# Shaping a minibinder against an archaeal acetyl-CoA synthetase

Target, an archaeal acetyl-CoA synthetase or one domain of it: MDYMDAHALLGKYGIKALDAAYVGSAKEAVGFAKGRTIVMKLISDKALHKSKSGLVKLSLSGDAKIEGAYSELVKLGEKLKPYKILVQEQVSNGTEIIIGGNTDPQFGKLILLGLGGIYVEVFKDVSVRLCPITEYDANAMIESLKSKQIMLADERNGKIVKNLLLKVSEFLVKNQKITELDLNPIILHDGTYDAVDLRLIGE

Starting binder, 79 residues: HIRLKSMEMKNEGEIFLVARLQTEKGANNEVTYYLASGVMEVEPLDEDARPEDSLTEQELANIRQSLKDIGAAILRILQ

Predicted complex (target, then binder):
């Protein structure tokens, strides 16, 4: 699914993602920023997984840096057509989490919660439940993580993650054509959250 | 129809899925699927479980395939 279409669909369920837009010029990218620090990403189906890190430009503050990053991505994109350039506001550092969704032909919709980084990659510290989940299930998903203390170091995060899990579970149930969902990372910060990257797969 | 009631991924030296499910007849079972070996273990949870409440060979095969596919999908998301 197209990134901005996924952004809009998730927004209908109150699932918040960072402000983002496609741009066709350096001027449009500067206009999007409005003096904020932004991220710029080249999106192409022809980009190899190994090369994707070079297609993301971080910490773009000010017109000159934004214009330079746009020109660089256009140059890299010459061999990756068709492509789109996405601009996105940059969030502060925070606690990274992952919320995933999948569809099993026998068991139906599944929702996954994990912490980002080594907690997921090395320790495989995740919890999975069958949708629709209840408030009890959402709390149990959080409580079953071995590294929950990191997530819950800010006491506001428990309610934030619980409510987000309920919204994602509702989304997966009500959007049967969506077979896979990936919100990775979601950043918990300052008593709120933002989904930084979105992927929806389906018919 | 088998109903999946819960699932957890655990890492206790090996990575495995623990699924609690209910058979069509209402019998509760715990299924443990080890991702590396593909071994599946089934434990009845109901006291005094009857043999006719056991999972059939076809049901066991279908559960194993689903847990294999779920495990693969989880690992892919974690990359």
């Amino acid at each position: 699914m197209d990134y901005m279409d996924a952004h809009a669909l998730l927004g209908k369920y109150g699932i918040k993602a960072l402000d983002a837009a496609y741009v066709g010029s350096a001027k449009e990218a500067v206009g999007f920023a409005k003096g904020r620090t932004i991220v710029m990403k080249l999106i192409s189906d022809k980009a190899l997984h190994k090369s994707k890190s070079g297609l993301v430009k971080l910490s773009l503050s000010g017109d000159a840096k934004i214009e330079g990053a746009y020109s660089e991505l256009v140059k890299l994109g010459e061999k990756l057509k068709p492509y789109k350039i996405l601009v996105q506001e940059q969030v502060s550092n925070g606690t990274e989490i992952i919320i995933g969704g999948n569809t099993d032909p026998q068991f139906g919709k599944l929702i996954l919660l994990g912490l980002g980084g080594i907690y997921v990659e090395v320790f495989k510290d995740v919890s999975v439940r069958l949708c629709p989940i209840t408030e009890y299930d959402a709390n149990a998903m959080i409580e079953s993580l071995k590294s929950k203390q990191i997530m819950l170091a800010d006491e506001r995060n428990g309610k934030i993650v619980k409510n987000l899990l309920l919204k994602v579970s509702e989304f997966l149930v009500k959007n049967q054509k969506i077979t896979e969902l990936d919100l990775n990372p979601i950043i918990l910060h300052d008593g709120t959250y933002d989904a930084v990257d979105l992927r929806l797969i389906g018919e | 129809h088998i109903r999946l009631k819960s699932m957890e991924m655990k890492n206790e030296g090996e990575i495995f899925l623990v699924a609690r499910l209910q058979t069509e007849k209402g019998a509760n079972n715990e299924v443990t699927y080890y991702l590396a070996s593909g071994v599946m273990e089934v434990e009845p949870l109901d006291e005094d479980a009857r043999p006719e409440d056991s999972l059939t060979e076809q049901e066991l095969a279908n559960i194993r395939q689903s847990l294999k596919d779920i495990g693969a999908a989880i690992l892919r998301i974690l990359q």

The site centers on the target's β-strands. Target residues F107, L110, L112, V126 and V128, with V120 from a helix, offer a hydrophobic surface, accompanied by charged residues such as K124, D125, R129 and E180. The binder meets this site mainly with its first strand and its helix.

Every structure and every effect on binding described here is computed, not measured. Each variant is compared with the parent sequence, meaning the best design up to that point.

## The first strand's surroundings and the end of the helix

Binder V18, in the second strand, has no steady contact with the target. Were the binder to carry V18R, how would it fare?

Prediction: Likely far better, and V18R joins the parent sequence. R18 makes no steady contact either, but the first strand's contacts shift. Binder S6 now rests against target R129, M9 rests against target K124, and M7 forms a backbone hydrogen bond with target V128. Binder L4 leaves target L130, and N11 loses its hydrogen bonds to target F123 and K146. The benefit may be indirect, through better seating of that strand.

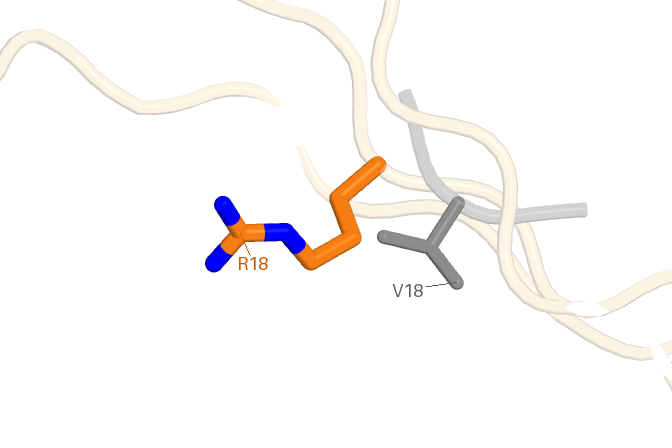
V18R, with the old side chain gray and the new one orange; target residues, blue in the close-ups, are too distant to appear here. Each close-up shows one of several predicted models, with close polar atoms joined by dashes; the discussion ignores those that don't recur across predictions.

Binder K10 forms a salt bridge with target D125, and L75 lies against target K124. How would K10R+L75T change engagement?

Prediction: Engagement stays about the same, and the parent sequence is kept. R10 retains the bridge and hydrogen-bonds to the backbone of target S144, but presses against the similarly charged K146. T75 has no lasting contact. Gains and losses may cancel.

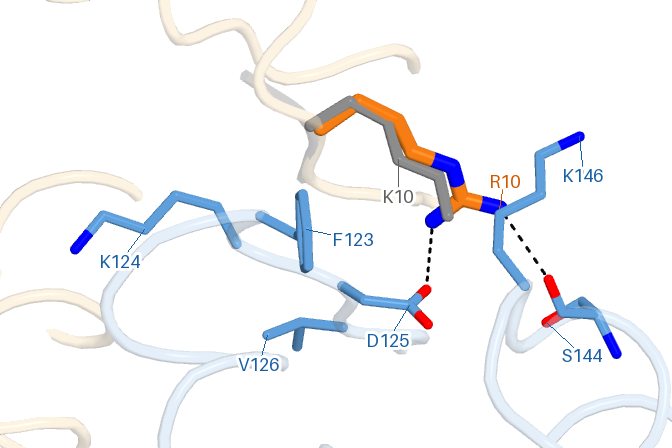
K10R among target K124, D125, S144 and K146.

Binder S6 rests against target R129. Is S6K an improvement?

Prediction: No, it is a large step backward. The binder can no longer be placed reliably on the target. A long, positive lysine beside R129 plausibly brings both crowding and repulsion.

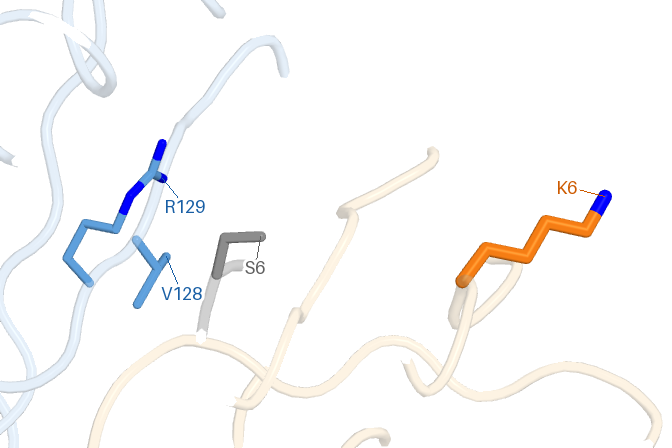
S6K overlaid on the parent's pose, with target V128 and R129.

In the binder's helix, L75 contacts target K124, while L78 covers target V120 and V126. Does binding go down after L75Q+L78F?

Prediction: No, it is expected to stay level, so neither mutation is adopted. Q75 only grazes K124. F78 keeps both valines and also reaches target I98, L112, L113 and G114. This hydrophobic patch seems to have room for a ring, although the pair brings no net gain.

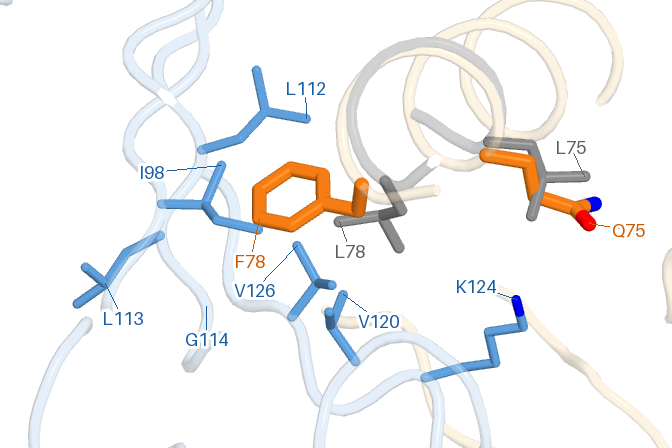
L75Q+L78F with target I98, L112, V120, K124 and V126.

Suppose the parent sequence acquires L78K, replacing the leucine over target V120 and V126. Which way would binding move?

Prediction: Most likely sharply downward. No dependable binding arrangement emerges, probably because burying a charge among valines costs lysine its favorable interactions with water.

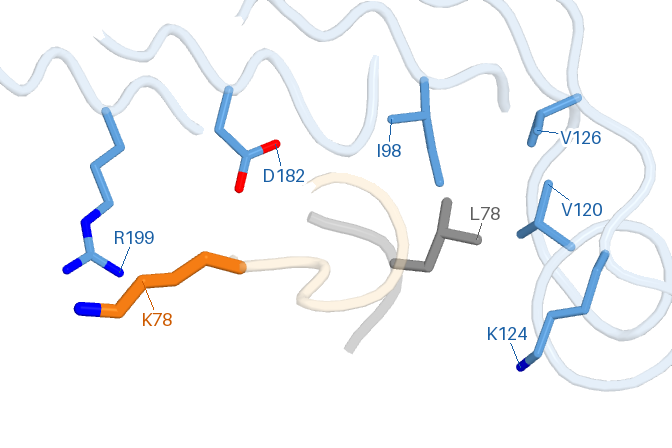
L78K overlaid on the parent's pose, near target I98, V120, V126 and D182.

Binder I70 sits against target D104, F107 and L110, and L78 against V120 and V126. How would a binder carrying I70T+L78N fare?

Prediction: Likely far worse, with its position on the target uncertain. Both mutations put polar groups over largely hydrophobic surface, which may loosen the helix's hold. Their separate effects are unknown.

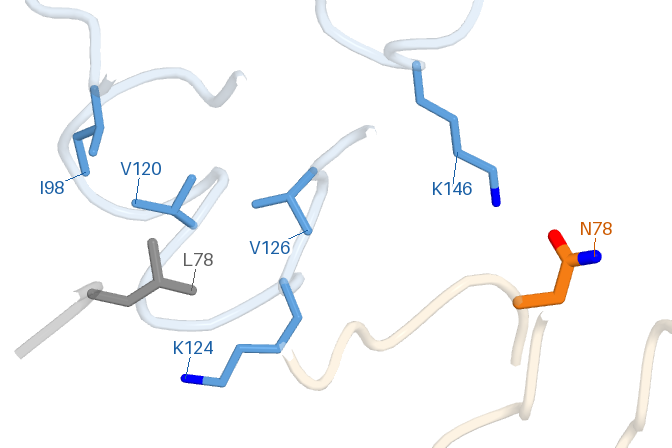
L78N overlaid on the parent's pose, near target I98, V120 and V126.

## Along the first strand, with changes elsewhere

Binder K10 pairs with target D125, and L75 touches target K124. What would K10F+L75W do to engagement?

Prediction: Modelled engagement weakens greatly. F10 has no steady contact, while W75 still touches K124. The first strand gives up the S6, M7 and M9 contacts that appeared with V18R. Instead, binder L4 meets target L130, M7 meets target L110, and E8 forms a salt bridge with target R129. Losing the charge at position 10 may let the strand slip, though tryptophan could contribute.

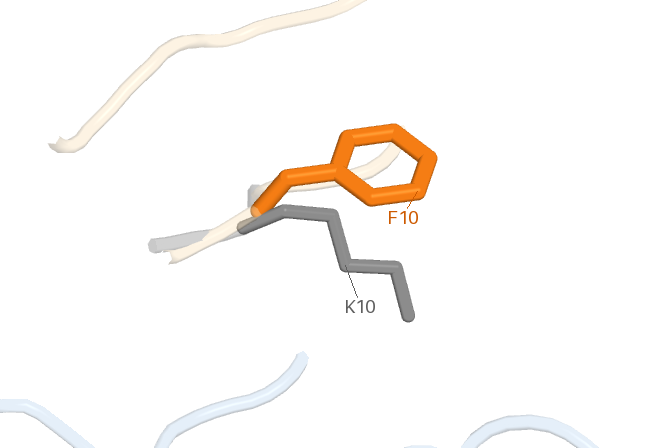
K10F with the parent overlaid on the variant's pose, and no target residue near enough to draw.

Binder M9 lies against target K124 and shares a backbone hydrogen bond with V126, while A73 just brushes target N102. Does M9F+A73V improve on the parent sequence?

Prediction: No, it is a major setback. F9 contacts K124 and V126, and V73 settles against N102. Other contacts appear, including binder L4 with target L130, but M7 loses its packing and backbone bond with target V128, and S6 leaves target R129. The added bulk may buy local contact at the expense of strand pairing.

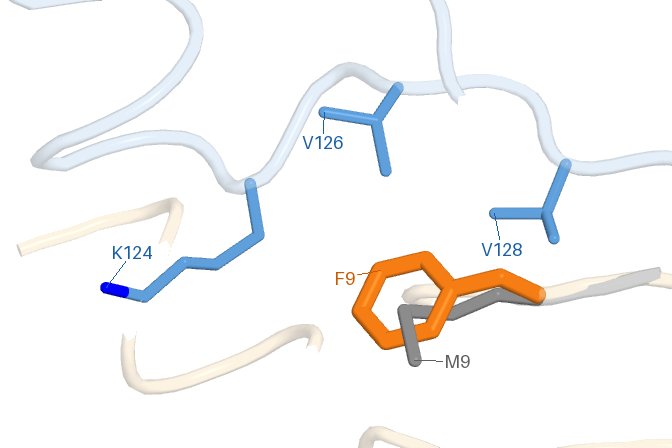
M9F with target K124, V126 and V128, the parent overlaid on the variant's pose.

Binder I2 lightly touches target Q106 and F107, and R76 forms a salt bridge with target E180. Does binding drop after I2L+R76Q?

Prediction: Yes, computed binding drops steeply, and the binder has no reliable placement. The lost charge pair is a plausible cause, but neither mutation is tested alone.

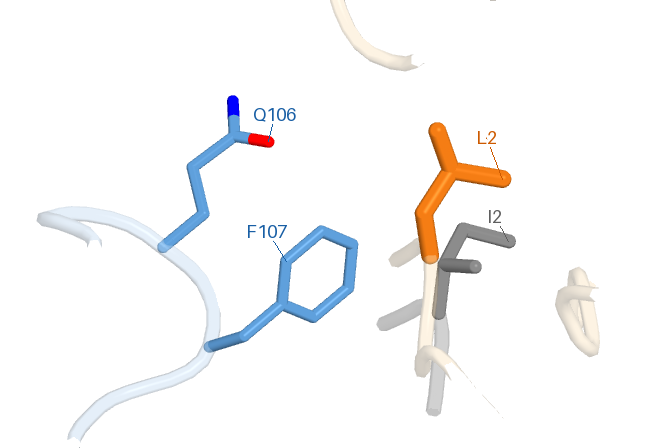
I2L beside target Q106 and F107.

Binder M9 contacts target K124 and the backbone of V126, while the terminal Q79 scarcely reaches target N184. If the parent sequence acquires M9N+Q79Y, where does binding go?

Prediction: Most likely far down, with no trustworthy bound structure. Asparagine generally suits β-strands poorly and may disturb the pairing, although the tyrosine's role is unresolved.

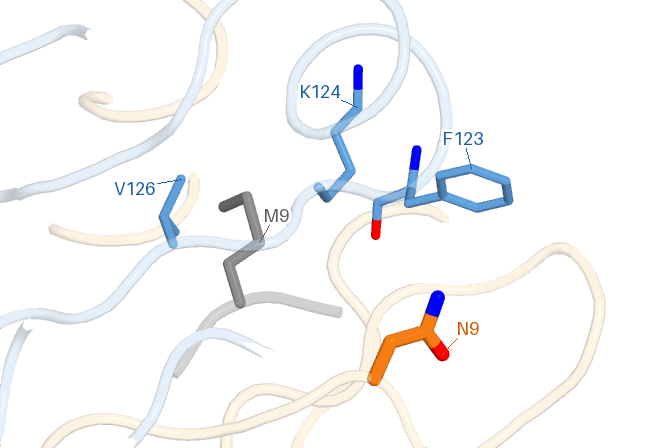
M9N overlaid on the parent's pose, with target F123, K124 and V126.

Binder E8 makes only glancing contact with target V126 and S144. Were the binder to carry E8R, how would it compare?

Prediction: Likely far worse, and its binding position becomes unclear. Such slight contacts do not explain the loss. The reversed charge may be unwelcome at a site containing target R129 and K146.

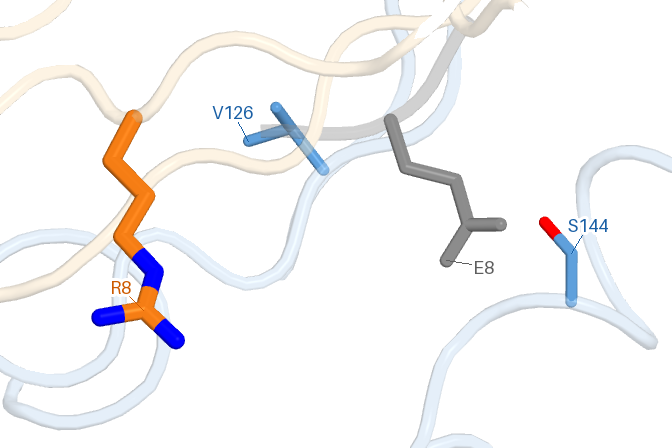
E8R overlaid on the parent's pose, with target V126 and S144.

Binder L4 and L21, in the first and second strands, both lean on target F107. How would L4M+L21S alter engagement?

Prediction: It is expected to weaken greatly. M4 keeps F107 and adds target L130, but S21 loses contact. Binder M7 and M9 lose their backbone bonds to target V128 and V126, and S6 leaves target R129. The leucines may help hold the strand in alignment.

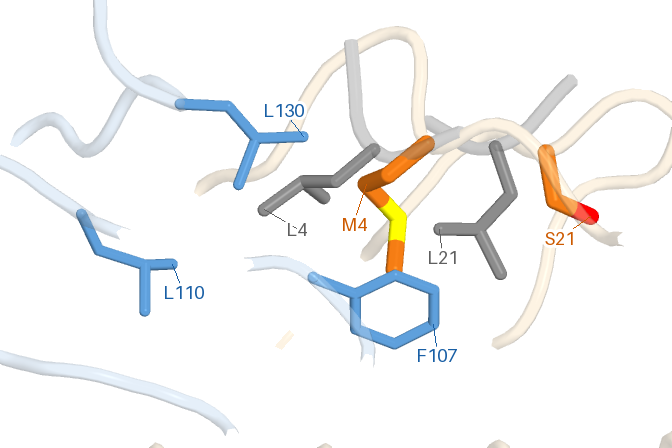
L4M+L21S with target F107, L110 and L130.

Binder R3 grazes target L130, as E8 does target V126 and S144. Is R3M+E8Q an improvement?

Prediction: No, it is a large step back, with no well-defined complex. As with E8R, the negative charge at position 8 disappears. That charge may matter, though R3M could also be responsible.

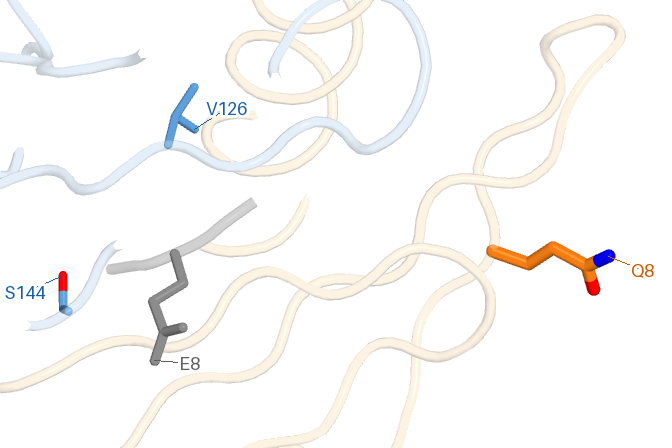
E8Q overlaid on the parent's pose, with target V126 and S144.

## Outside the contact surface

Neither binder V39, in the fourth strand, nor L55, in a loop, steadily touches the target. Does binding fall after V39E+L55F?

Prediction: No, computed binding rises, and both mutations join V18R in the parent sequence. Neither new residue has a steady target contact, but binder K10 gains a backbone hydrogen bond with target K124, and I77 now meets target E180. The effect appears indirect and cannot be assigned to either mutation.

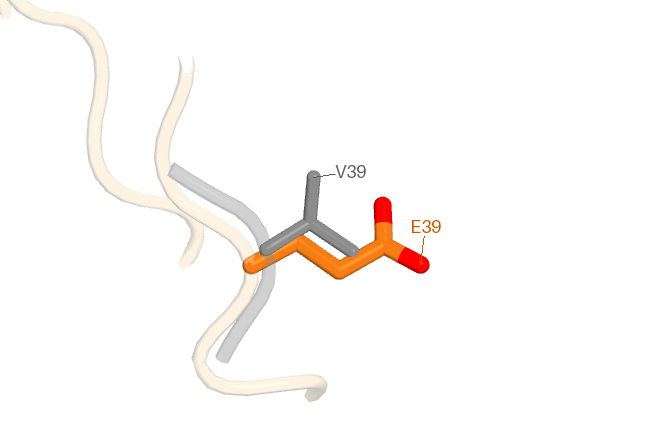
V39E, with no target residue near enough to draw.

## The helix face, the strand edge and the adjoining loop

Binder I74 sits on target L112 and V126. If the parent sequence acquires I74Y, which way does binding move?

Prediction: Downward, most likely. Y74 hydrogen-bonds to target N102 and lies against N102, L112 and V128, but no longer V126. The new bond apparently does not make up for isoleucine's compact hydrophobic fit.

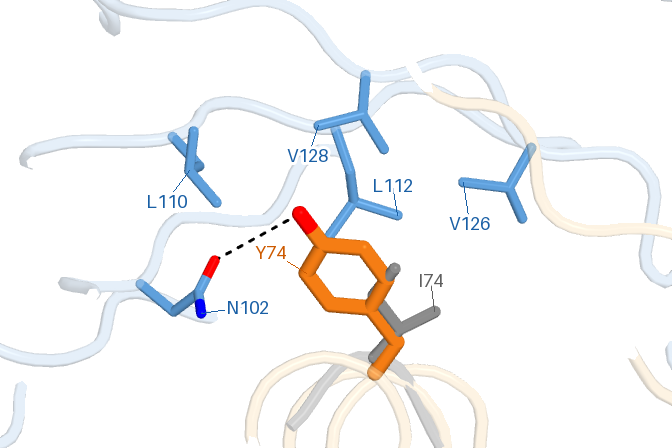
I74Y among target N102, L110, L112, V126 and V128.

Binder M7 both packs against target V128 and bonds to its backbone, while L75 contacts target K124. How would a binder with M7A+L75Q fare?

Prediction: Likely far worse. A7 hardly reaches target V128 and R129, and Q75 only brushes K124. Binder M9 and K10 lose their backbone bonds, and the salt bridge to target D125 breaks. Since L75Q is tolerated alongside L78F, suspicion falls on M7A, though it is not isolated. Methionine's side chain may brace the paired strands.

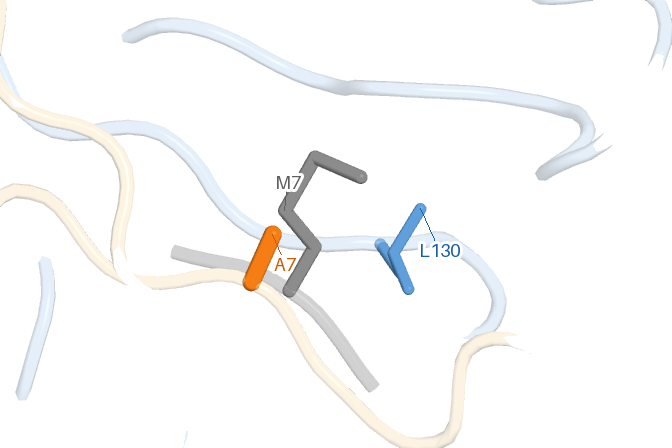
M7A with target L130, the parent overlaid on the variant's pose.

Binder K5 skims target R129. K10 bonds to the backbone of target K124, forms a salt bridge with D125 and lies against K146. How would K5L+K10R change engagement?

Prediction: It is essentially unchanged, and the parent sequence stays. L5 still skims R129. R10 preserves lysine's contacts and adds hydrogen bonds to the backbones of target V126 and S144, but binder E12 loses its salt bridge with K146. These changes may offset each other.

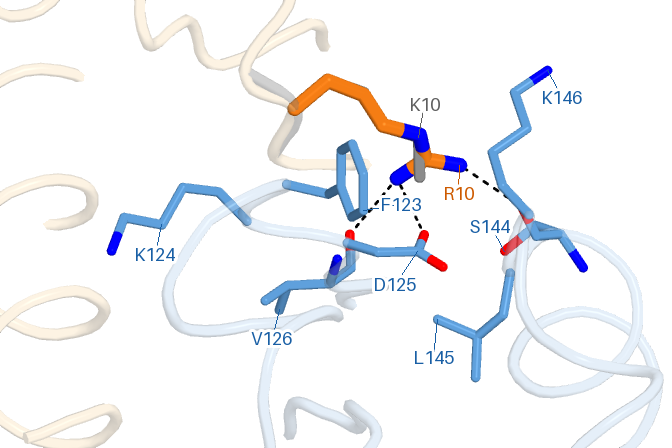
K10R among target K124, D125, V126, S144 and K146.

Binder E12, in the loop after the first strand, pairs with target K146. Is E12G an improvement?

Prediction: No, it is a large step backward, and the binder cannot be positioned with confidence. Glycine removes the charge and adds flexibility, and either could unsettle the end of the strand.

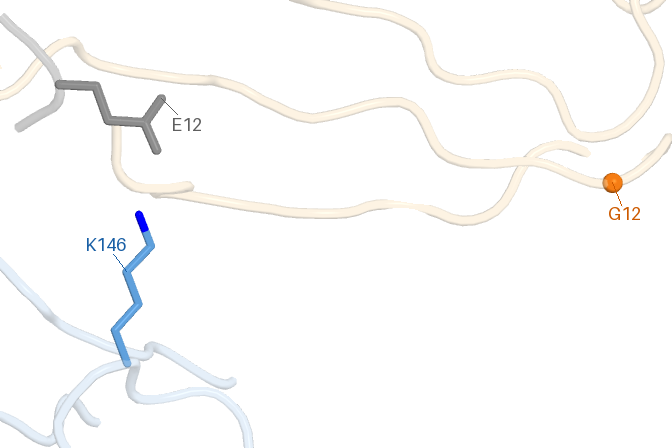
E12G overlaid on the parent's pose, with target K146.

## The whole interface

The best design carries V18R+V39E+L55F and is predicted to bind far better than the starting binder.

Final sequence: HIRLKSMEMKNEGEIFLRARLQTEKGANNEVTYYLASGEMEVEPLDEDARPEDSFTEQELANIRQSLKDIGAAILRILQ

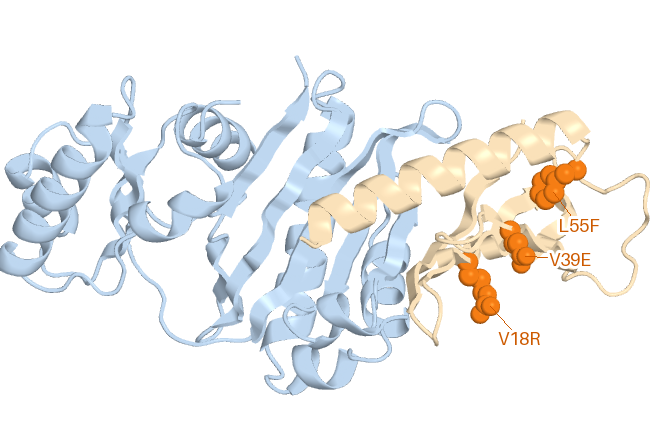
The final complex, with the target pale blue, the binder pale orange and the side chains of V18R+V39E+L55F as orange spheres.

The predictions favor a binder strand that pairs backbone to backbone with the target: binder M7, M9, K10 and N11 with target V128, V126, K124 and F123, respectively. Along it, they favor a small residue at 6, methionines at 7 and 9, and lysine or arginine at 10 for target D125. Glutamate is favored at 12, opposite target K146, and at 8, where the reason is less clear.

On the binder's helix, they favor hydrophobic side chains at 70, 74 and 78, with isoleucine preferred to tyrosine at 74 and apparent room for phenylalanine at 78. The best design also keeps binder L4 and L21 on target F107, S66 hydrogen-bonded to target D104 and Q106, I77 against target L112, and R76 paired with target E180, although none of these is tested alone.

The predictions argue against positive charge at binder positions 6, 8 and 78, glycine at 12, and extra side-chain contact that costs strand pairing. They also favor looking beyond the contact surface, since every retained mutation lies outside it and both gains come with added backbone pairing.